Design review of a minibinder against ribonuclease VapC

The site on ribonuclease VapC from Actinomycetota posed a problem of mixed chemistry. Its helices and loops set leucines among acidic side chains, arginines and small polar groups, so a binder had to cover nonpolar surface while leaving the neighboring charges either paired or open to water. All structures and binding outcomes described here were computed, and none was measured experimentally.

Target sequence: MIVVDASVLAVALGDDGSDGERARVRLTDEVLAAPEIVDLETVSVWRRHVAAKLMTARRATLAVSDLENLPLQRSPHRPLLDRIWELRHGVSPYDAAYVALAEALDVVLVTADARLARAPGIRCDIEAIAGPSPAR

Starting 74-residue minibinder: SKKFNLEELKEIVAAFAEEVYQKVKGLGSVEEKVKEAKKLVEKIGKENEDLSLLMLALIELKVRKRVKKDAAEQ

Co-folded model of the target and the binder:
């Protein structure tokens, strides 16, 4: 089991290049978990990419369908709020939701954002997938 | 706005995986079969615009697992 963030899902389901292939390989044969906000954050990435003409609307439509069909254990963030608050000095509440979930499940957090991997005060292992971070 | 539900996705993936497997099963090594399967799946993706990246990845995975299972049983 691993926790995945929106940066990983956006690349895995939306990028037909080598970064997307690397992400898809990393997710193969894993049980996937994330906070429920992952859906909105991932769709927000694709919305920006389509607006910037980095992604076709047709590709994004297929990617949204993939996100709906993906076997993903979505967790509410309400039980995590105390830990999210403790992390406030090093990570945004949005990033802290993924960290807090990974800590609570005692599993690795997989991200495409190398800056998150270097954040202080985190009590789970964080694996950064190599590649540019267009998820921003 | 779904194109395929999960059950339809599984059926389509299985059909393409069977087609790819039949084309590669007669090649020599596991490496040759996996390499050719990847090329065939890329071609399927170019020819079938309604197949998502997840569906193409699942086709390739299903073929790769079957090819490796055959080699282990030999």
């Amino acid at each position: 089991m691993i926790v995945v963030d929106a940066s990983v899902l956006a690349v895995a389901l939306g990028d037909d290049g080598s970064d997307g292939e690397r992400a898809r390989v990393r997710l193969t044969d894993e049980v996937l978990a994330a906070p429920e906000i992952v859906d909105l954050e991932t769709v927000s990435v694709w919305r920006r990419h389509v607006a910037a003409k980095l992604m076709t609307a047709r590709r994004a439509t297929l990617a949204v369908s993939d996100l709906e069909n993906l076997p993903l254990q979505r967790s509410p963030h309400r039980p995590l709020l105390d830990r999210i608050w403790e992390l406030r000095h090093g990570v945004s509440p949005y990033d802290a939701a993924y960290v807090a979930l990974a800590e609570a499940l005692d599993v690795v957090l997989v991200t495409a954002d190398a800056r998150l991997a270097r954040a202080p005060g985190i009590r789970c292992d964080i694996e950064a997938i190599a590649g540019p971070s267009p998820a921003r | 706005s779904k194109k395929f539900n999960l059950e339809e996705l599984k059926e389509i993936v299985a059909a393409f995986a069977e087609e790819v497997y039949q084309k590669v099963k007669g090649l020599g090594s596991v490496e040759e079969k996996v390499k050719e399967a990847k090329k065939l799946v890329e071609k399927i993706g170019k020819e079938n615009e309604d197949l998502s990246l997840l569906m193409l990845a699942l086709i390739e995975l299903k073929v790769r697992k079957r090819v490796k299972k055959d080699a282990a049983e030999q």

In the starting model, the binder's third helix laid Leu53, Leu54 and Leu61 against the target. Binder Phe4, Glu49 and Ser52 supplied hydrogen bonds from loops, while Lys38 and Lys65 formed salt bridges. Each candidate was compared with the current lead, initially this design.

Candidate 1. S52R, in the binder loop before helix 3, was predicted to diminish binding. Ser52 had hydrogen-bonded to target Asp66. Arginine could in principle pair with that acid, but the variant could not be placed reliably on the target, which suggested too little room for a long side chain.

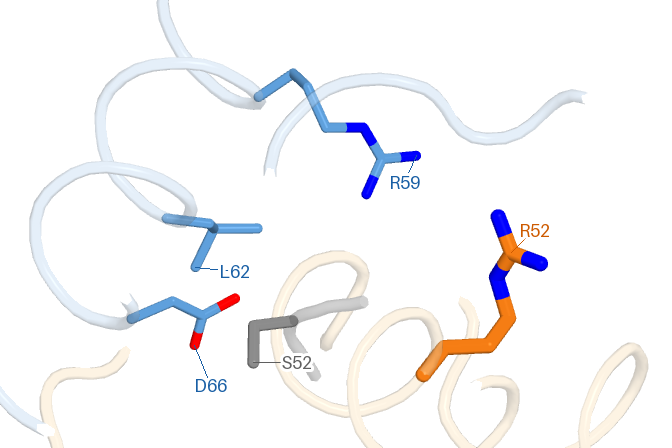
S52R laid onto the earlier pose, with the old side chain in gray, the new one in orange, and target Arg59, Leu62 and Asp66 in blue. Dashes in these pictures mark polar contacts in a single prediction; only those that persist from model to model count as bonds in the text.

Candidate 2. The helix 3 swap K65L diminished predicted binding. Binder Lys65 had formed a salt bridge with Asp29 in a target loop, and with leucine the binding arrangement became uncertain. Leaving that carboxylate without its positive partner was the likely cost.

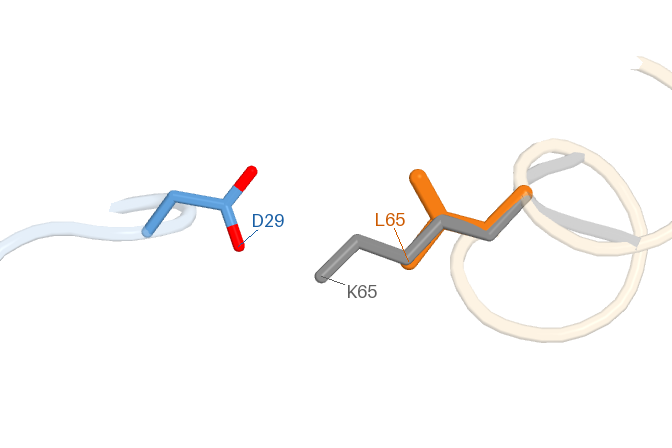
K65L superimposed on the earlier pose beside target Asp29.

Candidate 3. Predicted binding diminished with the loop swap E49L. Binder Glu49 had shared a backbone hydrogen bond with target Arg58, and the variant yielded no dependable complex. Such a bond need not depend on the side chain, but an acid probably suited the arginine's surroundings better than leucine did.

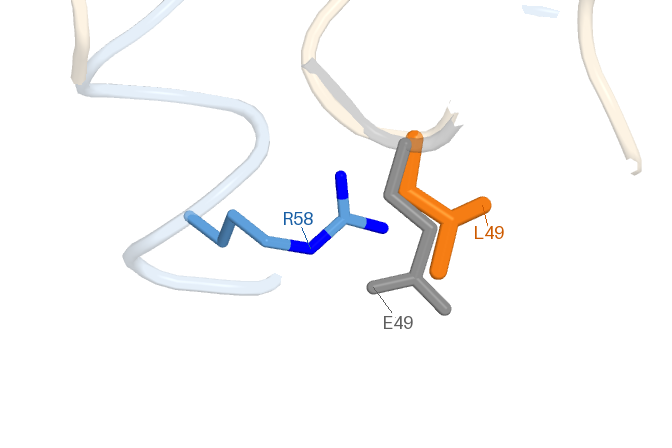
E49L overlaid on the earlier pose near target Arg58.

Candidate 4. S52K was predicted to diminish binding. Lysine offered a positive charge in place of serine's hydrogen bond to target Asp66, yet no trustworthy placement emerged. As with arginine, a complementary charge apparently could not substitute for a compact hydroxyl in this loop.

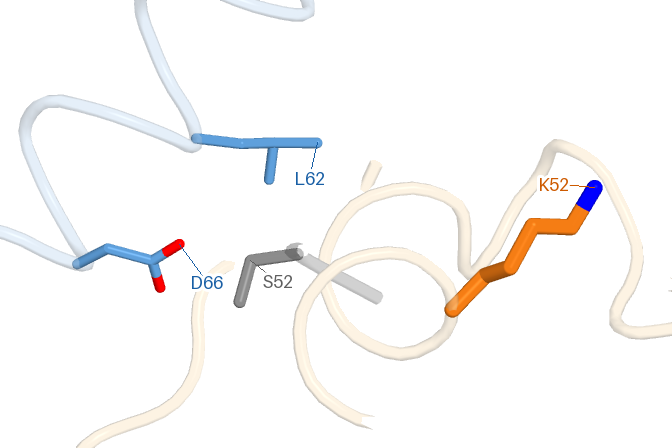
S52K placed on the earlier pose with target Leu62 and Asp66.

Candidate 5. K2Y, near the binder's amino terminus, diminished computed binding. Lys2 had no persistent partner on the target, and the tyrosine variant's position was unresolved, so the contacts did not explain the result.

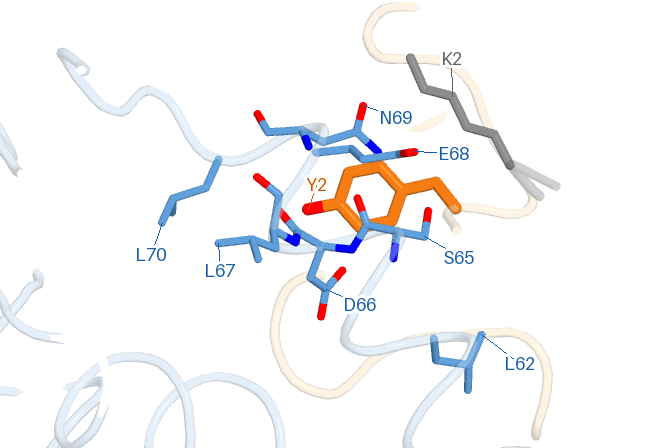
K2Y laid onto the earlier pose, with target residues Leu62 and Ser65 through Leu70.

Candidate 6. With L6F in helix 1, binding was predicted to diminish, and the starting design remained the current lead. Binder Leu6 had only grazed target Asn69, and the variant could not be docked with confidence. A rigid aromatic ring may have fitted this polar edge poorly.

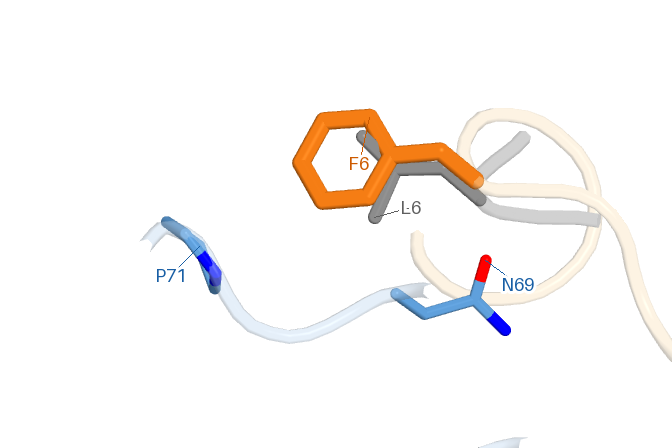
L6F beside target Asn69 and Pro71.

Candidate 7. L9R, also in helix 1, was predicted to boost binding and became the current lead. Leu9 had scarcely reached target Asn69, whereas Arg9 rested against it, hydrogen-bonded to Ser65 and formed a salt bridge with Asp66. A long cationic donor appeared to suit this polar, acidic stretch of target helix. Elsewhere, binder Leu54 gained contact with target Leu13, while binder Phe4 lost its backbone hydrogen bond to target Asn69.

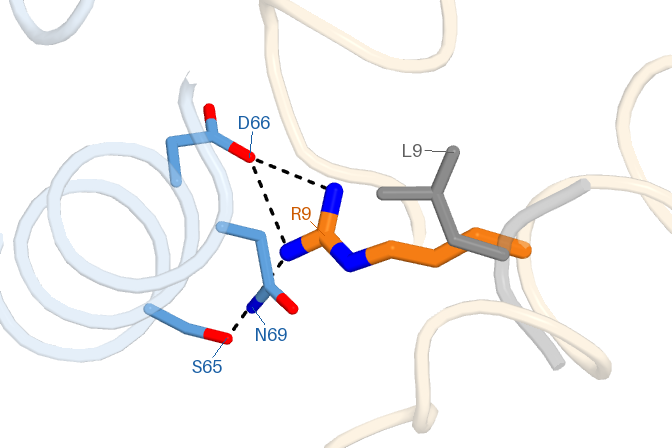
L9R with target Ser65, Asp66 and Asn69.

Candidate 8. R9S diminished predicted binding. It removed the arginine that had engaged target Ser65, Asp66 and Asn69, and left the complex poorly defined. Serine can donate a hydrogen bond but is short and neutral, so polarity alone seemed insufficient here.

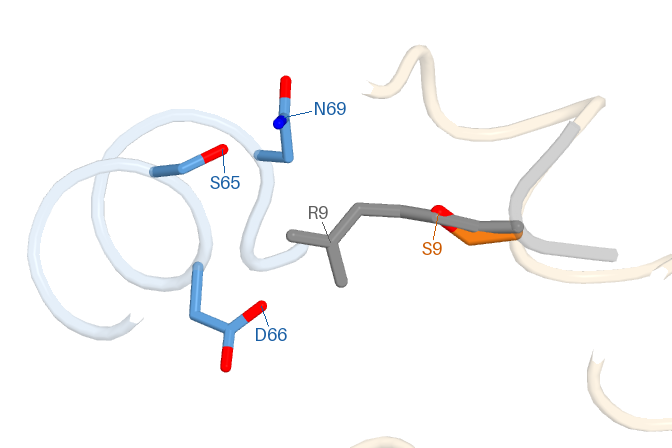
R9S near target Ser65, Asp66 and Asn69.

Candidate 9. S52Y was predicted to diminish binding greatly. Tyrosine retained a hydroxyl like the one that had bonded to target Asp66, but at the far end of a bulky ring, and no reliable bound structure resulted. Together with the arginine and lysine swaps, this pointed to a size limit at binder position 52.

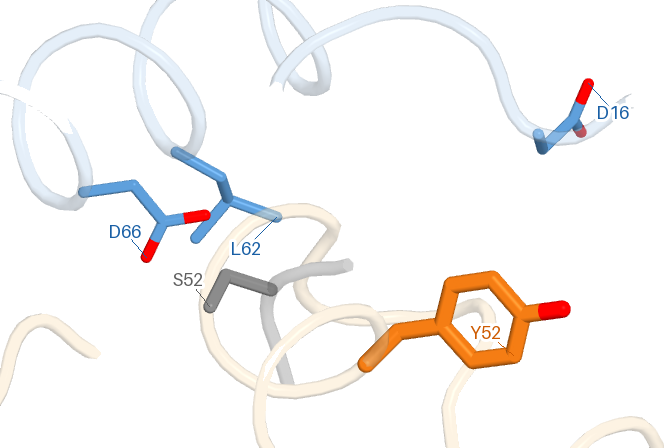
S52Y superimposed on the earlier pose among target Asp16, Leu62 and Asp66.

Candidate 10. R9K boosted predicted binding and was carried forward. Binder Lys9 kept the salt bridge to target Asp66 and the hydrogen bond to Ser65, adding bonds to the Ser65 backbone and to Asn69. Its compact ammonium group may have fitted among these acceptors better than arginine's flat guanidinium. Binder Leu6 also settled against target Asn69, although the backbone hydrogen bond between binder Leu54 and target Asp66 disappeared.

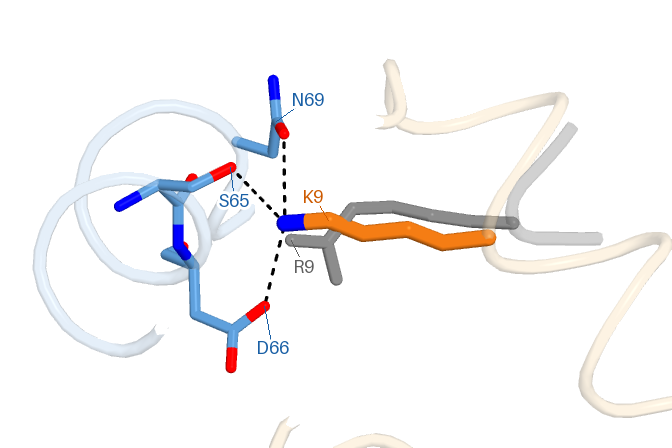
R9K alongside target Ser65, Asp66 and Asn69.

Candidate 11. Computed binding diminished with M55L in helix 3. Neither side chain touched the target consistently, but the binder shifted. Its Lys3 left target Ser65 and Glu68 for Asp29, its Phe4 met target Leu27 and formed a backbone-to-backbone hydrogen bond with Glu30, and its Lys9 lost the bond to the target Ser65 backbone. Met55 may therefore have supported the interface indirectly, through the binder's own packing.

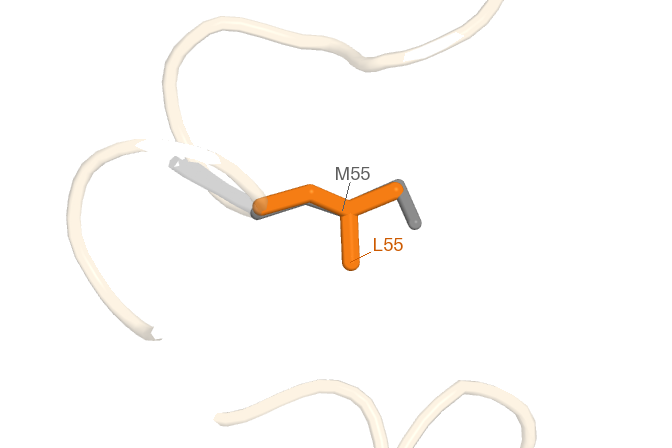
M55L, with no target residue close enough to be drawn.

Candidate 12. The helix 3 swap L54K sharply diminished predicted binding. Binder Leu54 had lain against target Leu13 and Asp66, and the lysine variant found no convincing placement. Despite the nearby acid, this position seemed to need nonpolar surface, perhaps because burying a charge beside Leu13 was costly.

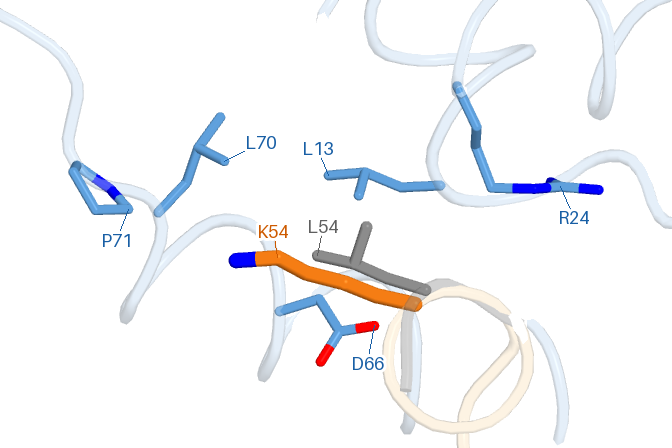
L54K among target Leu13, Arg24, Asp66, Leu70 and Pro71.

Candidate 13. L6N was predicted to diminish binding. Binder Asn6 still leaned on target Asn69 as leucine had, and binder Leu53 picked up contact with target Arg24, but binder Lys9 lost its hydrogen bond to Asn69. Leucine's shape and nonpolar surface may have served this edge better than a small amide.

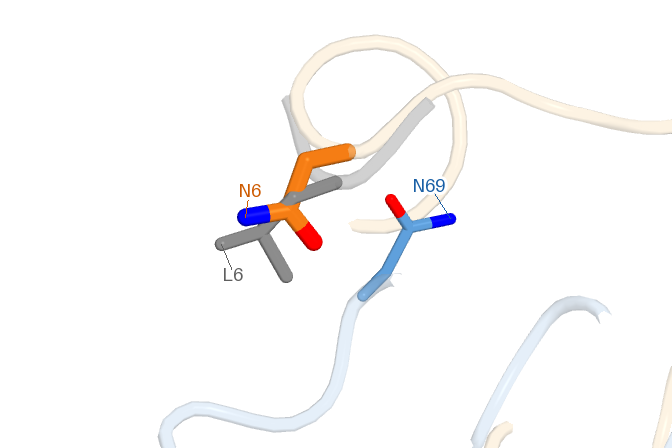
L6N next to target Asn69.

Candidate 14. With K9T, modelled binding diminished steeply. Binder Lys9 had linked target Ser65, Asp66 and Asn69, and with threonine the bound arrangement was in doubt. As with serine, the probable shortcomings were too little reach and no positive charge.

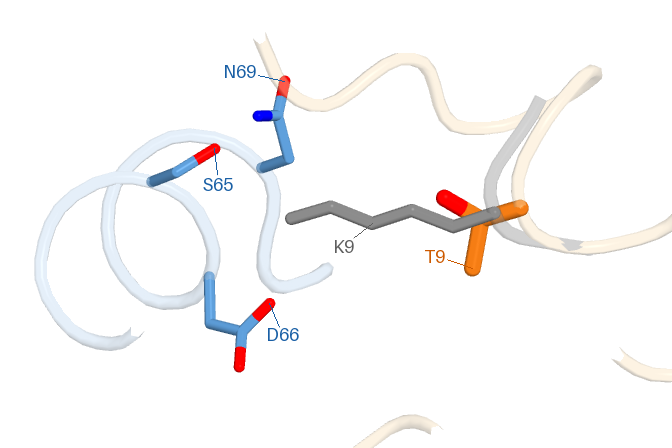
K9T with target Ser65, Asp66 and Asn69.

Candidate 15. K38Y, in helix 2, was predicted to diminish binding severely. Binder Lys38 had formed a salt bridge with target Glu21, which neutral tyrosine could not reproduce, and the variant gave no credible complex. That charge pair may have been an important anchor, although the ring's bulk could also have contributed.

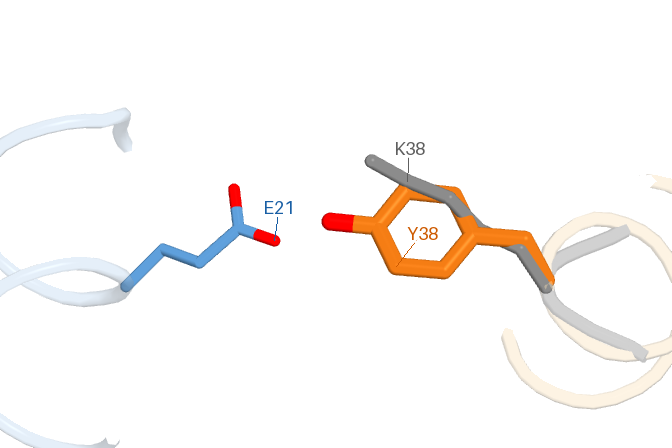
K38Y overlaid on the earlier pose beside target Glu21.

Candidate 16. V34I left predicted binding essentially unchanged and was not kept. Neither valine nor isoleucine at this helix 2 position made lasting contact with the target. A salt bridge appeared between binder Asp50 and target Arg58, without an evident net benefit.

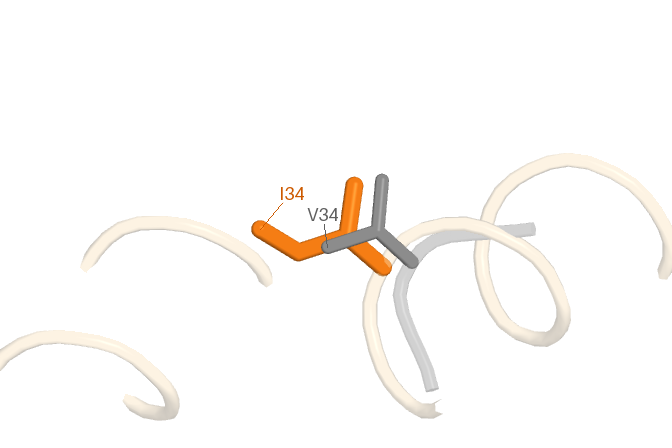
V34I, with no target residue near enough to appear.

Candidate 17. L54W was predicted to boost binding greatly and became the current lead. Binder Trp54 kept leucine's contacts with target Leu13 and Asp66 and extended to Arg24, Leu27, Thr28 and Leu70. The broad indole probably filled a leucine-lined patch that the smaller side chain had only partly covered. Along the same helix, binder Leu53, Leu58 and Leu61 gained packing against target Arg24, Thr28 and Asp29, respectively.

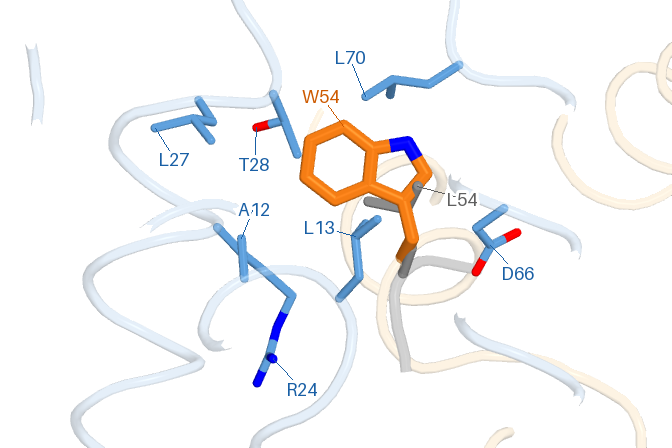
L54W among target Ala12, Leu13, Arg24, Leu27, Thr28, Asp66 and Leu70.

Candidate 18. Predicted binding held about steady with L61K, so leucine stayed. Binder Leu61 had rested against target Thr28 and Asp29. Lysine still touched Thr28, hydrogen-bonded to its backbone and formed a salt bridge with Asp29, but binder Leu58 lost its contact with Thr28. That loss and the cost of stripping water from lysine may have offset the new bonds.

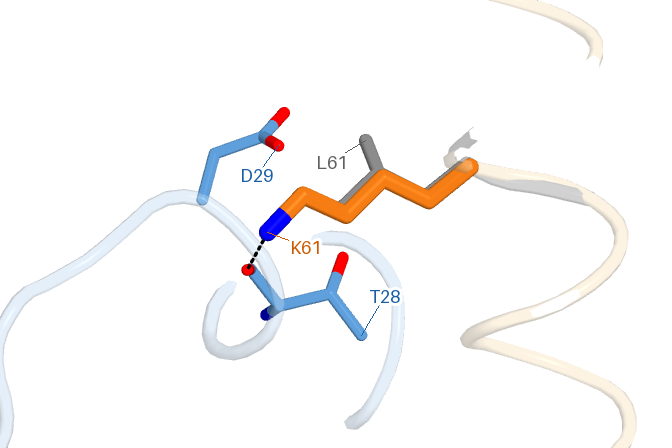
L61K beside target Thr28 and Asp29.

Candidate 19. L6H diminished predicted binding and was set aside. Binder His6 preserved leucine's packing against target Asn69 and added a hydrogen bond to its backbone, so the contacts alone did not account for the decline. Like phenylalanine and asparagine, histidine may have lacked the aliphatic shape that suited this position.

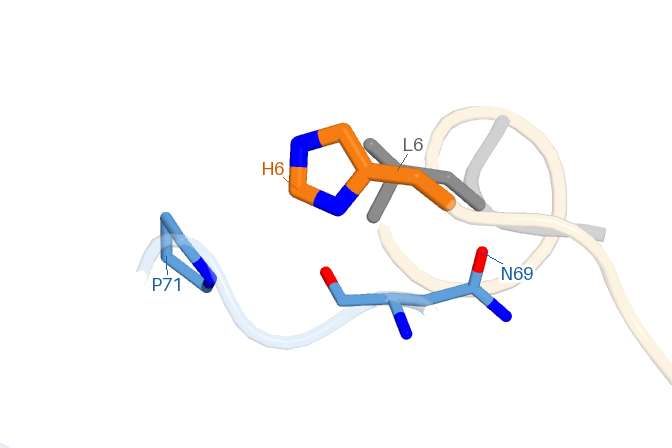
L6H near target Asn69 and Pro71.

The best design overall was candidate 17, which was predicted to bind far better than the start. It carried two changes, L9K (reached by way of arginine) and L54W.

Final sequence: SKKFNLEEKKEIVAAFAEEVYQKVKGLGSVEEKVKEAKKLVEKIGKENEDLSLWMLALIELKVRKRVKKDAAEQ

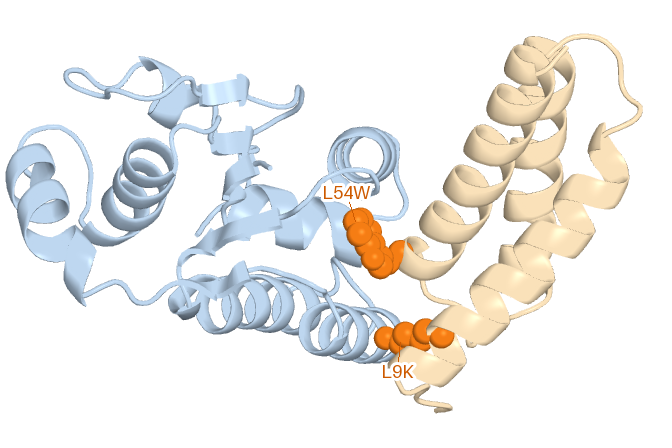
The whole final complex, with the target in pale blue, the binder in pale orange, and the changed side chains Lys9 and Trp54 as orange spheres.

Taken together, the predictions favored a nonpolar center on binder helix 3, surrounded by well-placed polar partners. Position 54 did best with a large aromatic side chain spanning target Leu13, Leu27 and Leu70. Beside it, binder Leu53 covered target Gly14 through Asp16 and touched Arg24 and Arg59, while binder Ala57, Leu58 and Leu61 continued the contact across target Arg24, Thr28 and Asp29. Of these supporting positions only 61 was varied, and it accepted leucine or lysine about equally.

Around that center, the models preferred a long positive side chain at binder position 9, lysine above arginine, facing target Ser65 and Asp66. They also favored keeping the binder's small Ser52 at target Asp66, its Lys38 and Lys65 opposite target Glu21 and Asp29, its Glu49 near target Arg58, and its Leu6 against target Asn69. The final model also paired binder Lys3 with target Glu68 and binder Asp50 with target Arg58, though neither position was tested.

The predictions argued against bulk at binder position 52, lysine at 54, short neutral residues at 9, and removing the charges at 38, 49 or 65. They also warranted caution with binder Lys2 and Met55, where swaps carried a cost despite the absence of steady target contact. An extra hydrogen bond or salt bridge did not ensure better predicted binding, and the largest gain came with broader coverage of the target's nonpolar patch.